Engineer: The target is ferrous iron transport protein A from Alphaproteobacteria: MTMDVSLQDMKPGDSARVVGFAKGERDYRQRLLAMGLTPGAEFSVTRVAPMGDPVEITVRNFTLTLRKAEAAILRAKRT

The starting minibinder is: DDDTLRELRAALRAAQRRFERNKGRLSPGDVRFFEGFLENYEAALDYIRDDEDVDDFRFILAVFLERLRRALAQ

This is the structural model for those sequences.
């Protein structure tokens, strides 16, 4: 029923939960995991640059800035 | 696959115990930092489906322990 969303299609104020990552993008995946974006983690979008890149999100206690390539591999569901 | 999940849960608990034993040596900011990650890792166990997920979980635990080691070495 609820479709996965690309972070690039979200707007400030939206929140979502990480459900996984695109296959085969090990380096990007490990970087996101190390930053705290693990499956099950909830985040919210706080800022989106005019061209949609970069995207600023908040995860628990801290803010992360994601470039287009990183945002593209993240699979999430709106919450 | 049950043995693998049991092993990962045990590894998470070991990391939690190591953090708890040493948290008195950490700044309040570091304590909040590590506690946040442990909460996320507990949730992540429910999302393990395949070998890639297992590898990812082992990776985040290794990162956690290295960060803890570095914080304690200061």
């Amino acid at each position: 029923m609820t479709m996965d969303v690309s972070l690039q299609d979200m707007k400030p104020g939206d929140s979502a939960r990480v459900v996984g990552f695109a296959k085969g993008e090990r380096d990007y995946r490990q970087r996101l995991l190390a930053m705290g974006l693990t499956p099950g983690a909830e985040f919210s979008v706080t800022r989106v640059a005019p061209m949609g890149d970069p995207v600023e999100i908040t995860v628990r206690n801290f803010t992360l800035t994601l470039r287009k390539a990183e945002a593209a591999i993240l699979r999430a569901k709106r919450t | 696959d049950d043995d693998t999940l049991r092993e990962l849960r045990a590894a998470l608990r070991a990391a939690q115990r190591r953090f708890e034993r040493n948290k008195g040596r950490l700044s309040p900011g570091d304590v909040r930092f590590f506690e946040g990650f442990l909460e996320n890792y507990e949730a992540a166990l429910d999302y393990i489906r395949d070998d890639e997920d297992v590898d990812d979980f082992r990776f985040i635990l290794a990162v956690f322990l290295e960060r803890l080691r570095r914080a304690l070495a200061q």

Analyst: All structures and binding effects here are computed, not measured.

Engineer: Binder R32 only grazes target N61, and binder F33 has no stable contact. Is R32A+F33R predicted to impair binding?

Analyst: No, predicted binding improves, and this becomes the parent sequence. A32 still grazes target N61, and R33 brushes target F62. Binder E52 loses its salt bridge to target K23, and binder F59 its packing on target L33. These contacts don't explain the gain.

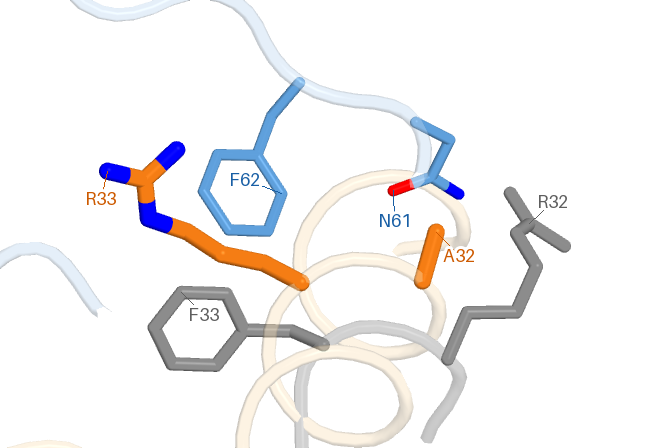
R32A+F33R near target N61 and F62, with old side chains gray, new ones orange and target residues blue. The close-ups each come from a single predicted structure, whose polar contacts are dashed; the text follows the consensus of the predictions, so the two can differ.

Engineer: Binder Y41 rests against target T38, while binder E52 packs and forms a salt bridge with target R29. Does Y41D+E52Y weaken modelled binding?

Analyst: Yes, greatly. D41 has no lasting contact, and Y52 lies against target P39 instead. Losing both aromatic packing and a charge pair probably hurts, though their shares can't be separated.

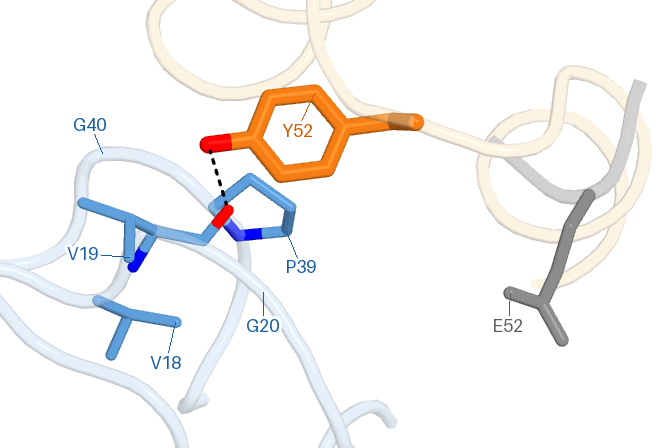
E52Y near target V19, P39 and G40, with the old binder laid onto the new pose.

Engineer: Binder A44 skims target T38 and P39, and binder Y47 covers target P39 and G40. Does A44P+Y47Q improve predicted recognition?

Analyst: No, it worsens sharply, with no reliable placement of the binder. Proline may disrupt binder helix 2, and glutamine lacks the flat ring that suits a proline-glycine surface.

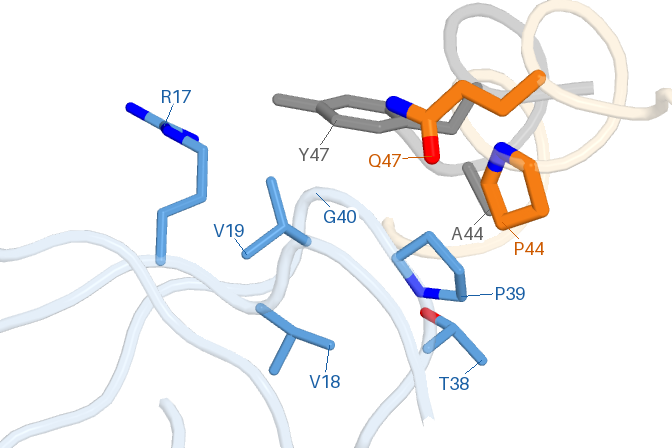
A44P+Y47Q near target T38, P39 and G40.

Engineer: Binder A43 lightly touches target P39 and G40, and binder F59 leans on target Q30. Going by the predictions, would I regret ordering A43H+F59H?

Analyst: Probably; expected binding gets much worse. H43 grazes target P39 and H59 still meets target Q30, but binder I60 loses target T38. The more polar histidines may fit this surface less well.

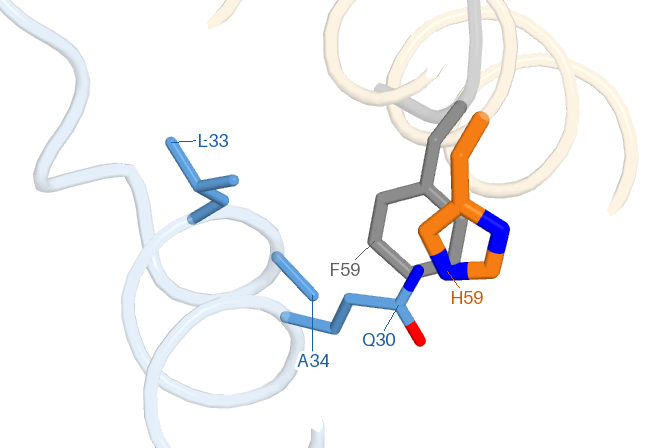
F59H near target Q30, L33 and A34.

Engineer: Binder E52 and D56 both form salt bridges with target R29, and D56 also contacts target L33. Does E52D+D56L impair computed binding?

Analyst: Yes, severely, and no dependable pose emerges. Leucine removes one negative charge and aspartate shortens the other's reach, which likely undoes the pairing with the arginine.

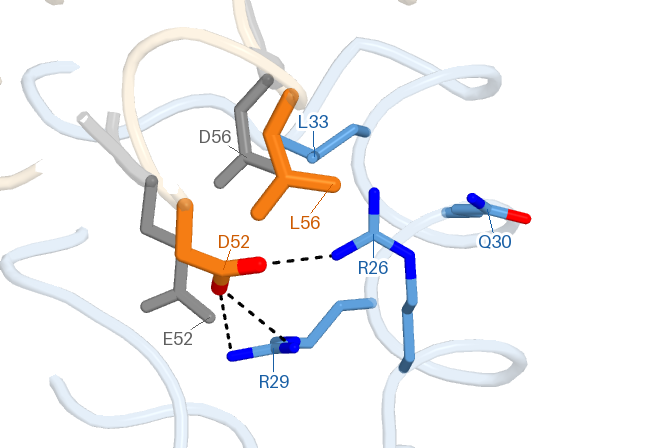
E52D+D56L near target R26, R29, Q30 and L33.

Engineer: Binder E52 pairs with target R29, while binder V63 just reaches target A34. Is E52W+V63Y expected to weaken binding?

Analyst: Yes, by a lot, and the binder's position becomes uncertain. Tryptophan cannot replace the salt bridge, and two bulky rings may crowd binder helix 3 away from the target.

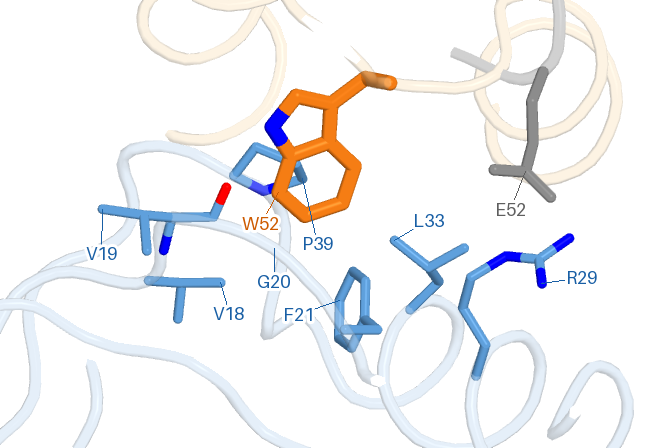
E52W near target F21, R29 and P39, with the variant laid onto the earlier design's pose.

Engineer: Binder E39 makes a salt bridge with target R60, and binder F59 sits against target Q30. Does E39D+F59N confer better modelled recognition?

Analyst: No, it worsens. D39 still touches target R60 but loses the bridge, plausibly because it is shorter. Binder N59 and D56 gain hydrogen bonds to target Q30, while binder I60 loses target T38. The new bonds apparently don't cover the losses.

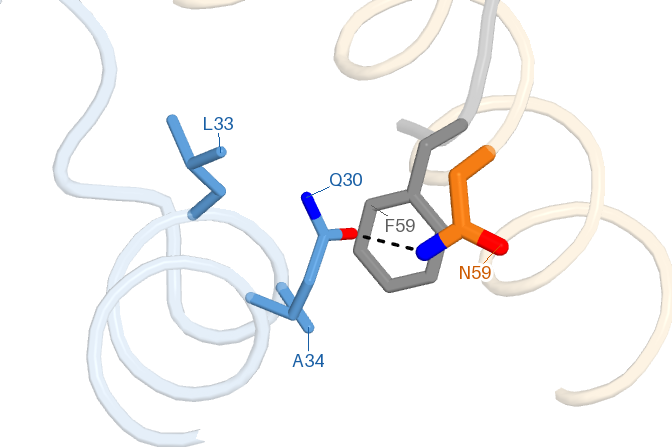
F59N near target Q30, L33 and A34.

Engineer: Binder G36 hardly contacts target R60, and binder D56 engages target R29 and L33. Is G36D+D56T an order I'd regret?

Analyst: Probably; predicted binding falls steeply, without a trustworthy pose. Threonine cannot form the salt bridge to target R29, and aspartate may fit poorly where glycine needs so little room. Either change could be responsible.

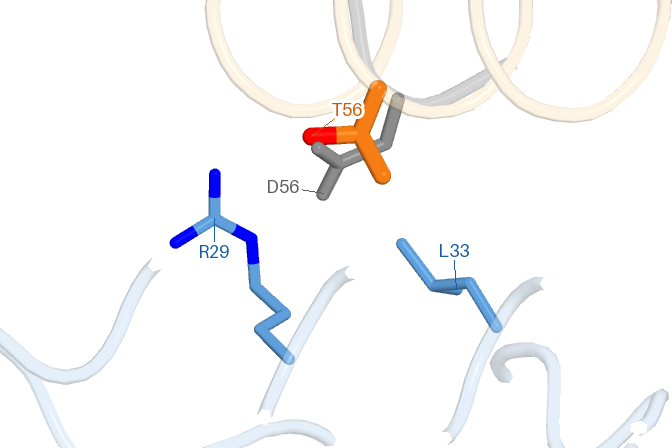
D56T near target R29 and L33, with the variant laid onto the earlier design's pose.

Engineer: Binder N40 hydrogen-bonds to target R60 and the backbone of target G36, with a backbone hydrogen bond to target T38 too. Binder F59 contacts target Q30. Does N40F+F59E impair predicted binding?

Analyst: Yes, heavily, and the complex has no convincing arrangement. Phenylalanine's side chain is bulky and cannot make asparagine's hydrogen bonds, while glutamate replaces a packing ring with a charge. Both may contribute.

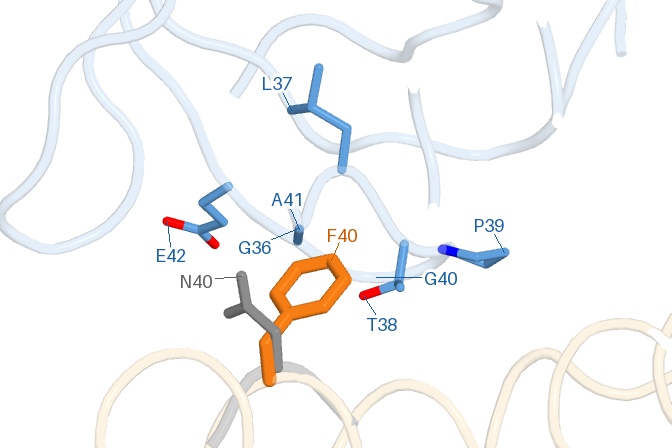
N40F near target G36, T38 and A41, with the variant laid onto the earlier design's pose.

Engineer: Binder R33 brushes target F62, and binder N40 has those same hydrogen bonds. Does R33L+N40H weaken computed binding?

Analyst: Yes, it does. L33 skims target N61, and H40 packs against target A41 and R60 without the hydrogen bonds. Binder E39 also loses its packing with target R60. The new contacts seem an insufficient substitute.

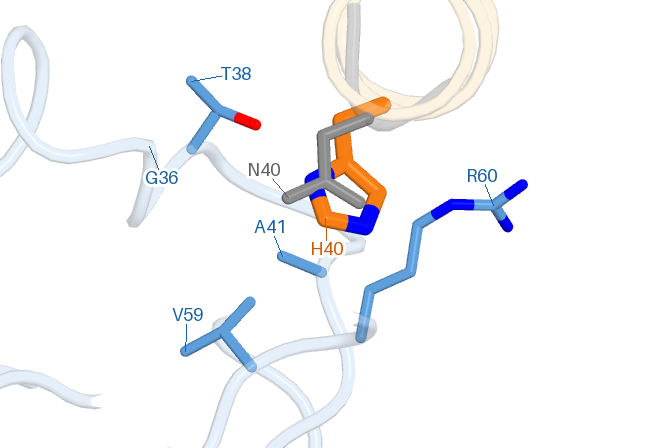
N40H near target G36, T38, A41 and R60.

Engineer: Binder I60 nestles against target L33 and T38, and binder R67 hydrogen-bonds to the backbone of target A34. Does I60V+R67Y improve predicted recognition?

Analyst: Yes, it improves, making this the new parent sequence. V60 and Y67 keep those contacts. Binder F37 gains packing with target M35, binder N40 with target A41, and binder F59 with target L33. The smaller valine may let the helices settle closer, but neither change is tested alone.

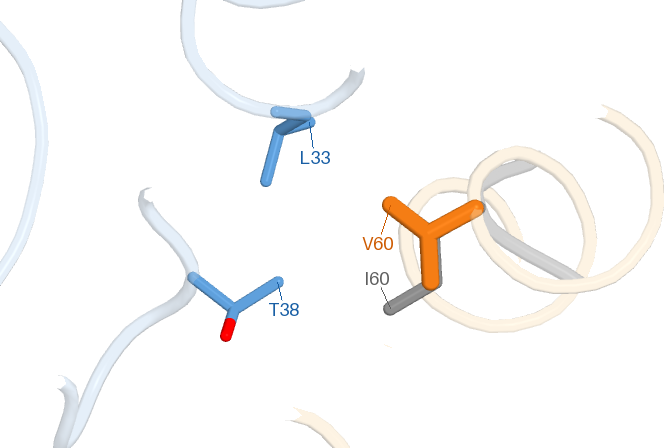
I60V near target L33 and T38.

Engineer: Binder N40 now touches target A41 alongside its hydrogen bonds, and binder V63 rests on target A34. Would I regret ordering N40L+V63S?

Analyst: Probably; modelled binding is far worse. L40 packs against target G36, A41 and R60 without hydrogen bonds, and S63 makes no persistent contact. Binder V60 loses target T38, and binder Y67 its bond to target A34. Both helices appear to lose anchoring.

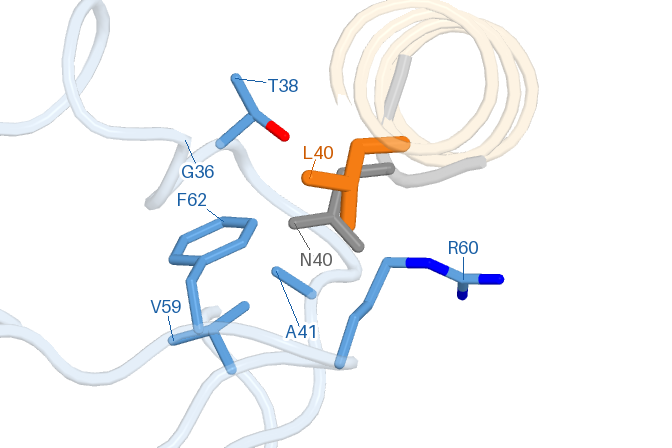
N40L near target G36, A41, R60 and F62.

Engineer: Binder R33 grazes target F62, and binder Y67 bonds to the backbone of target A34. Is R33S+Y67L expected to impair binding?

Analyst: Yes, predicted binding drops. S33 only skims target N61, and L67 has no stable contact. Leucine's side chain cannot donate a hydrogen bond, a plausible cause, though losing R33 may also matter.

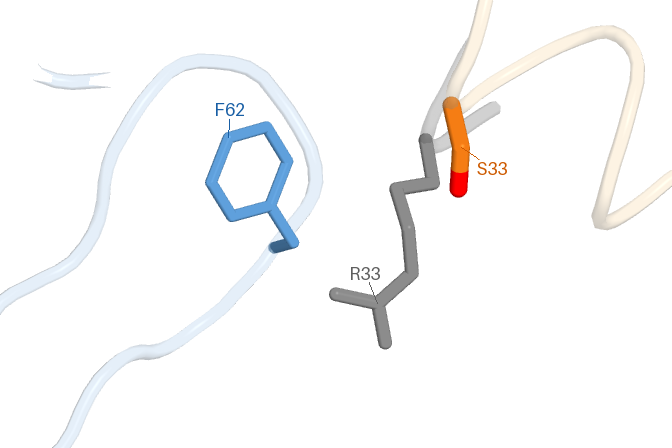
R33S near target F62.

Engineer: Binder N40 bonds to target G36, T38 and R60, and binder Y67 to target A34. Does N40L+Y67Q weaken modelled binding?

Analyst: Yes, it does. L40 lies against target G36, A41, V59 and R60, while Q67 finds no steady partner, perhaps for lack of reach. Binder F37, V60 and V63 also lose packing with target F62, T38 and A34, respectively, suggesting a looser fit.

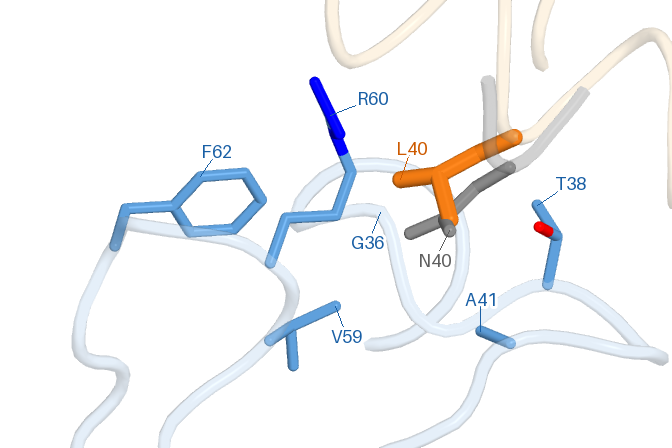
N40L near target G36, A41, V59 and R60.

Engineer: Binder V31 has no consistent target contact, and binder N40 holds its hydrogen-bond network. Does V31A+N40L confer better computed recognition?

Analyst: No, it worsens. A31 makes no stable contact either, and L40 again trades hydrogen bonds for packing. Binder V60 loses target T38, and binder Y67 its bond to target A34. That points toward N40L, although V31A could affect the binder's own fold.

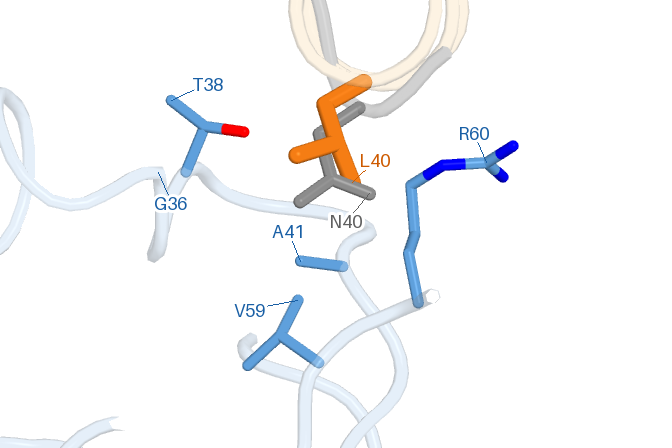
N40L near target G36, T38, A41, V59 and R60.

Engineer: Binder G36 lightly touches target R60 and F62, a helical turn from binder N40 and its hydrogen bonds. Is G36A+N40L something I'd regret ordering?

Analyst: Not really; predicted binding is about the same, so the parent sequence stays. A36 packs against target R60 and F62, and L40 against target G36, A41, V59, R60 and F62. Binder V60 and Y67 suffer the same losses as in the previous variant, but the extra packing may compensate.

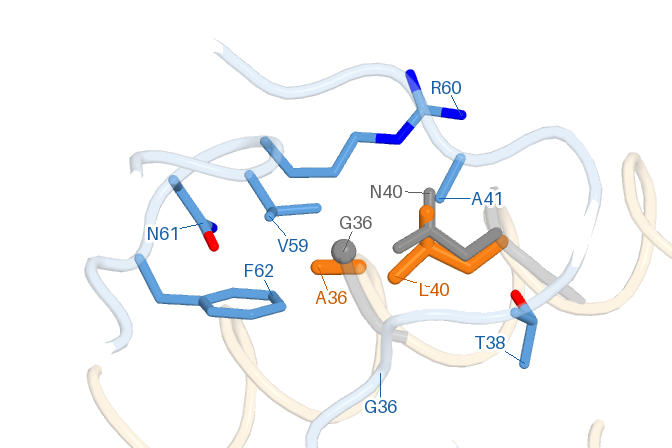
G36A+N40L near target G36, A41, V59, R60 and F62.

Engineer: Which design comes out best overall?

Analyst: The one carrying R32A+F33R+I60V+R67Y, predicted to bind far better than the start, with a confidently modelled interface: DDDTLRELRAALRAAQRRFERNKGRLSPGDVARFEGFLENYEAALDYIRDDEDVDDFRFVLAVFLEYLRRALAQ

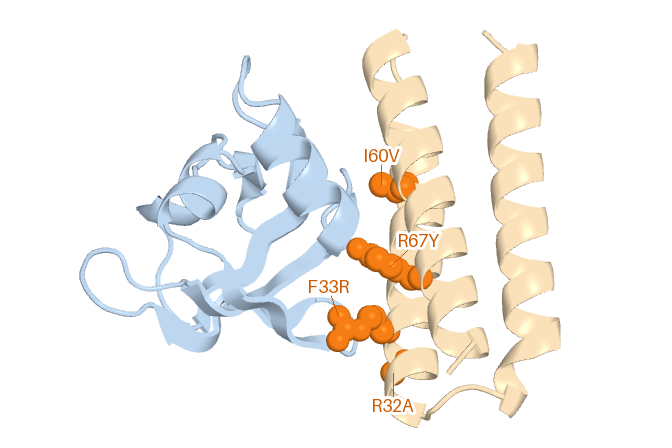
The final complex, with the target pale blue, the binder pale orange and side chains that differ from the start as orange spheres.

Engineer: What does this target want from a binder?

Analyst: On binder helix 2, the predictions favor aromatic rings: F37 against target M35, G36 and F62, Y41 against target T38, and Y47 over target P39 and G40. They also favor glutamate at 39 to reach target R60, and asparagine at 40 to hydrogen-bond with the target's loops. Leucine at 40 breaks even only alongside G36A.

On binder helix 3, they favor the acidic E52 and D56 around target R29, and nonpolar F59, V60 and V63 across target Q30, L33, A34 and T38. Binder position 67 suits a long hydrogen-bond donor, such as tyrosine, that reaches the backbone of target A34.

Since the changes come in pairs, these individual roles are inferences. The predictions argue against removing or shortening the acids, putting proline in helix 2, making the packing residues more polar, or giving up hydrogen bonds without enough packing in return.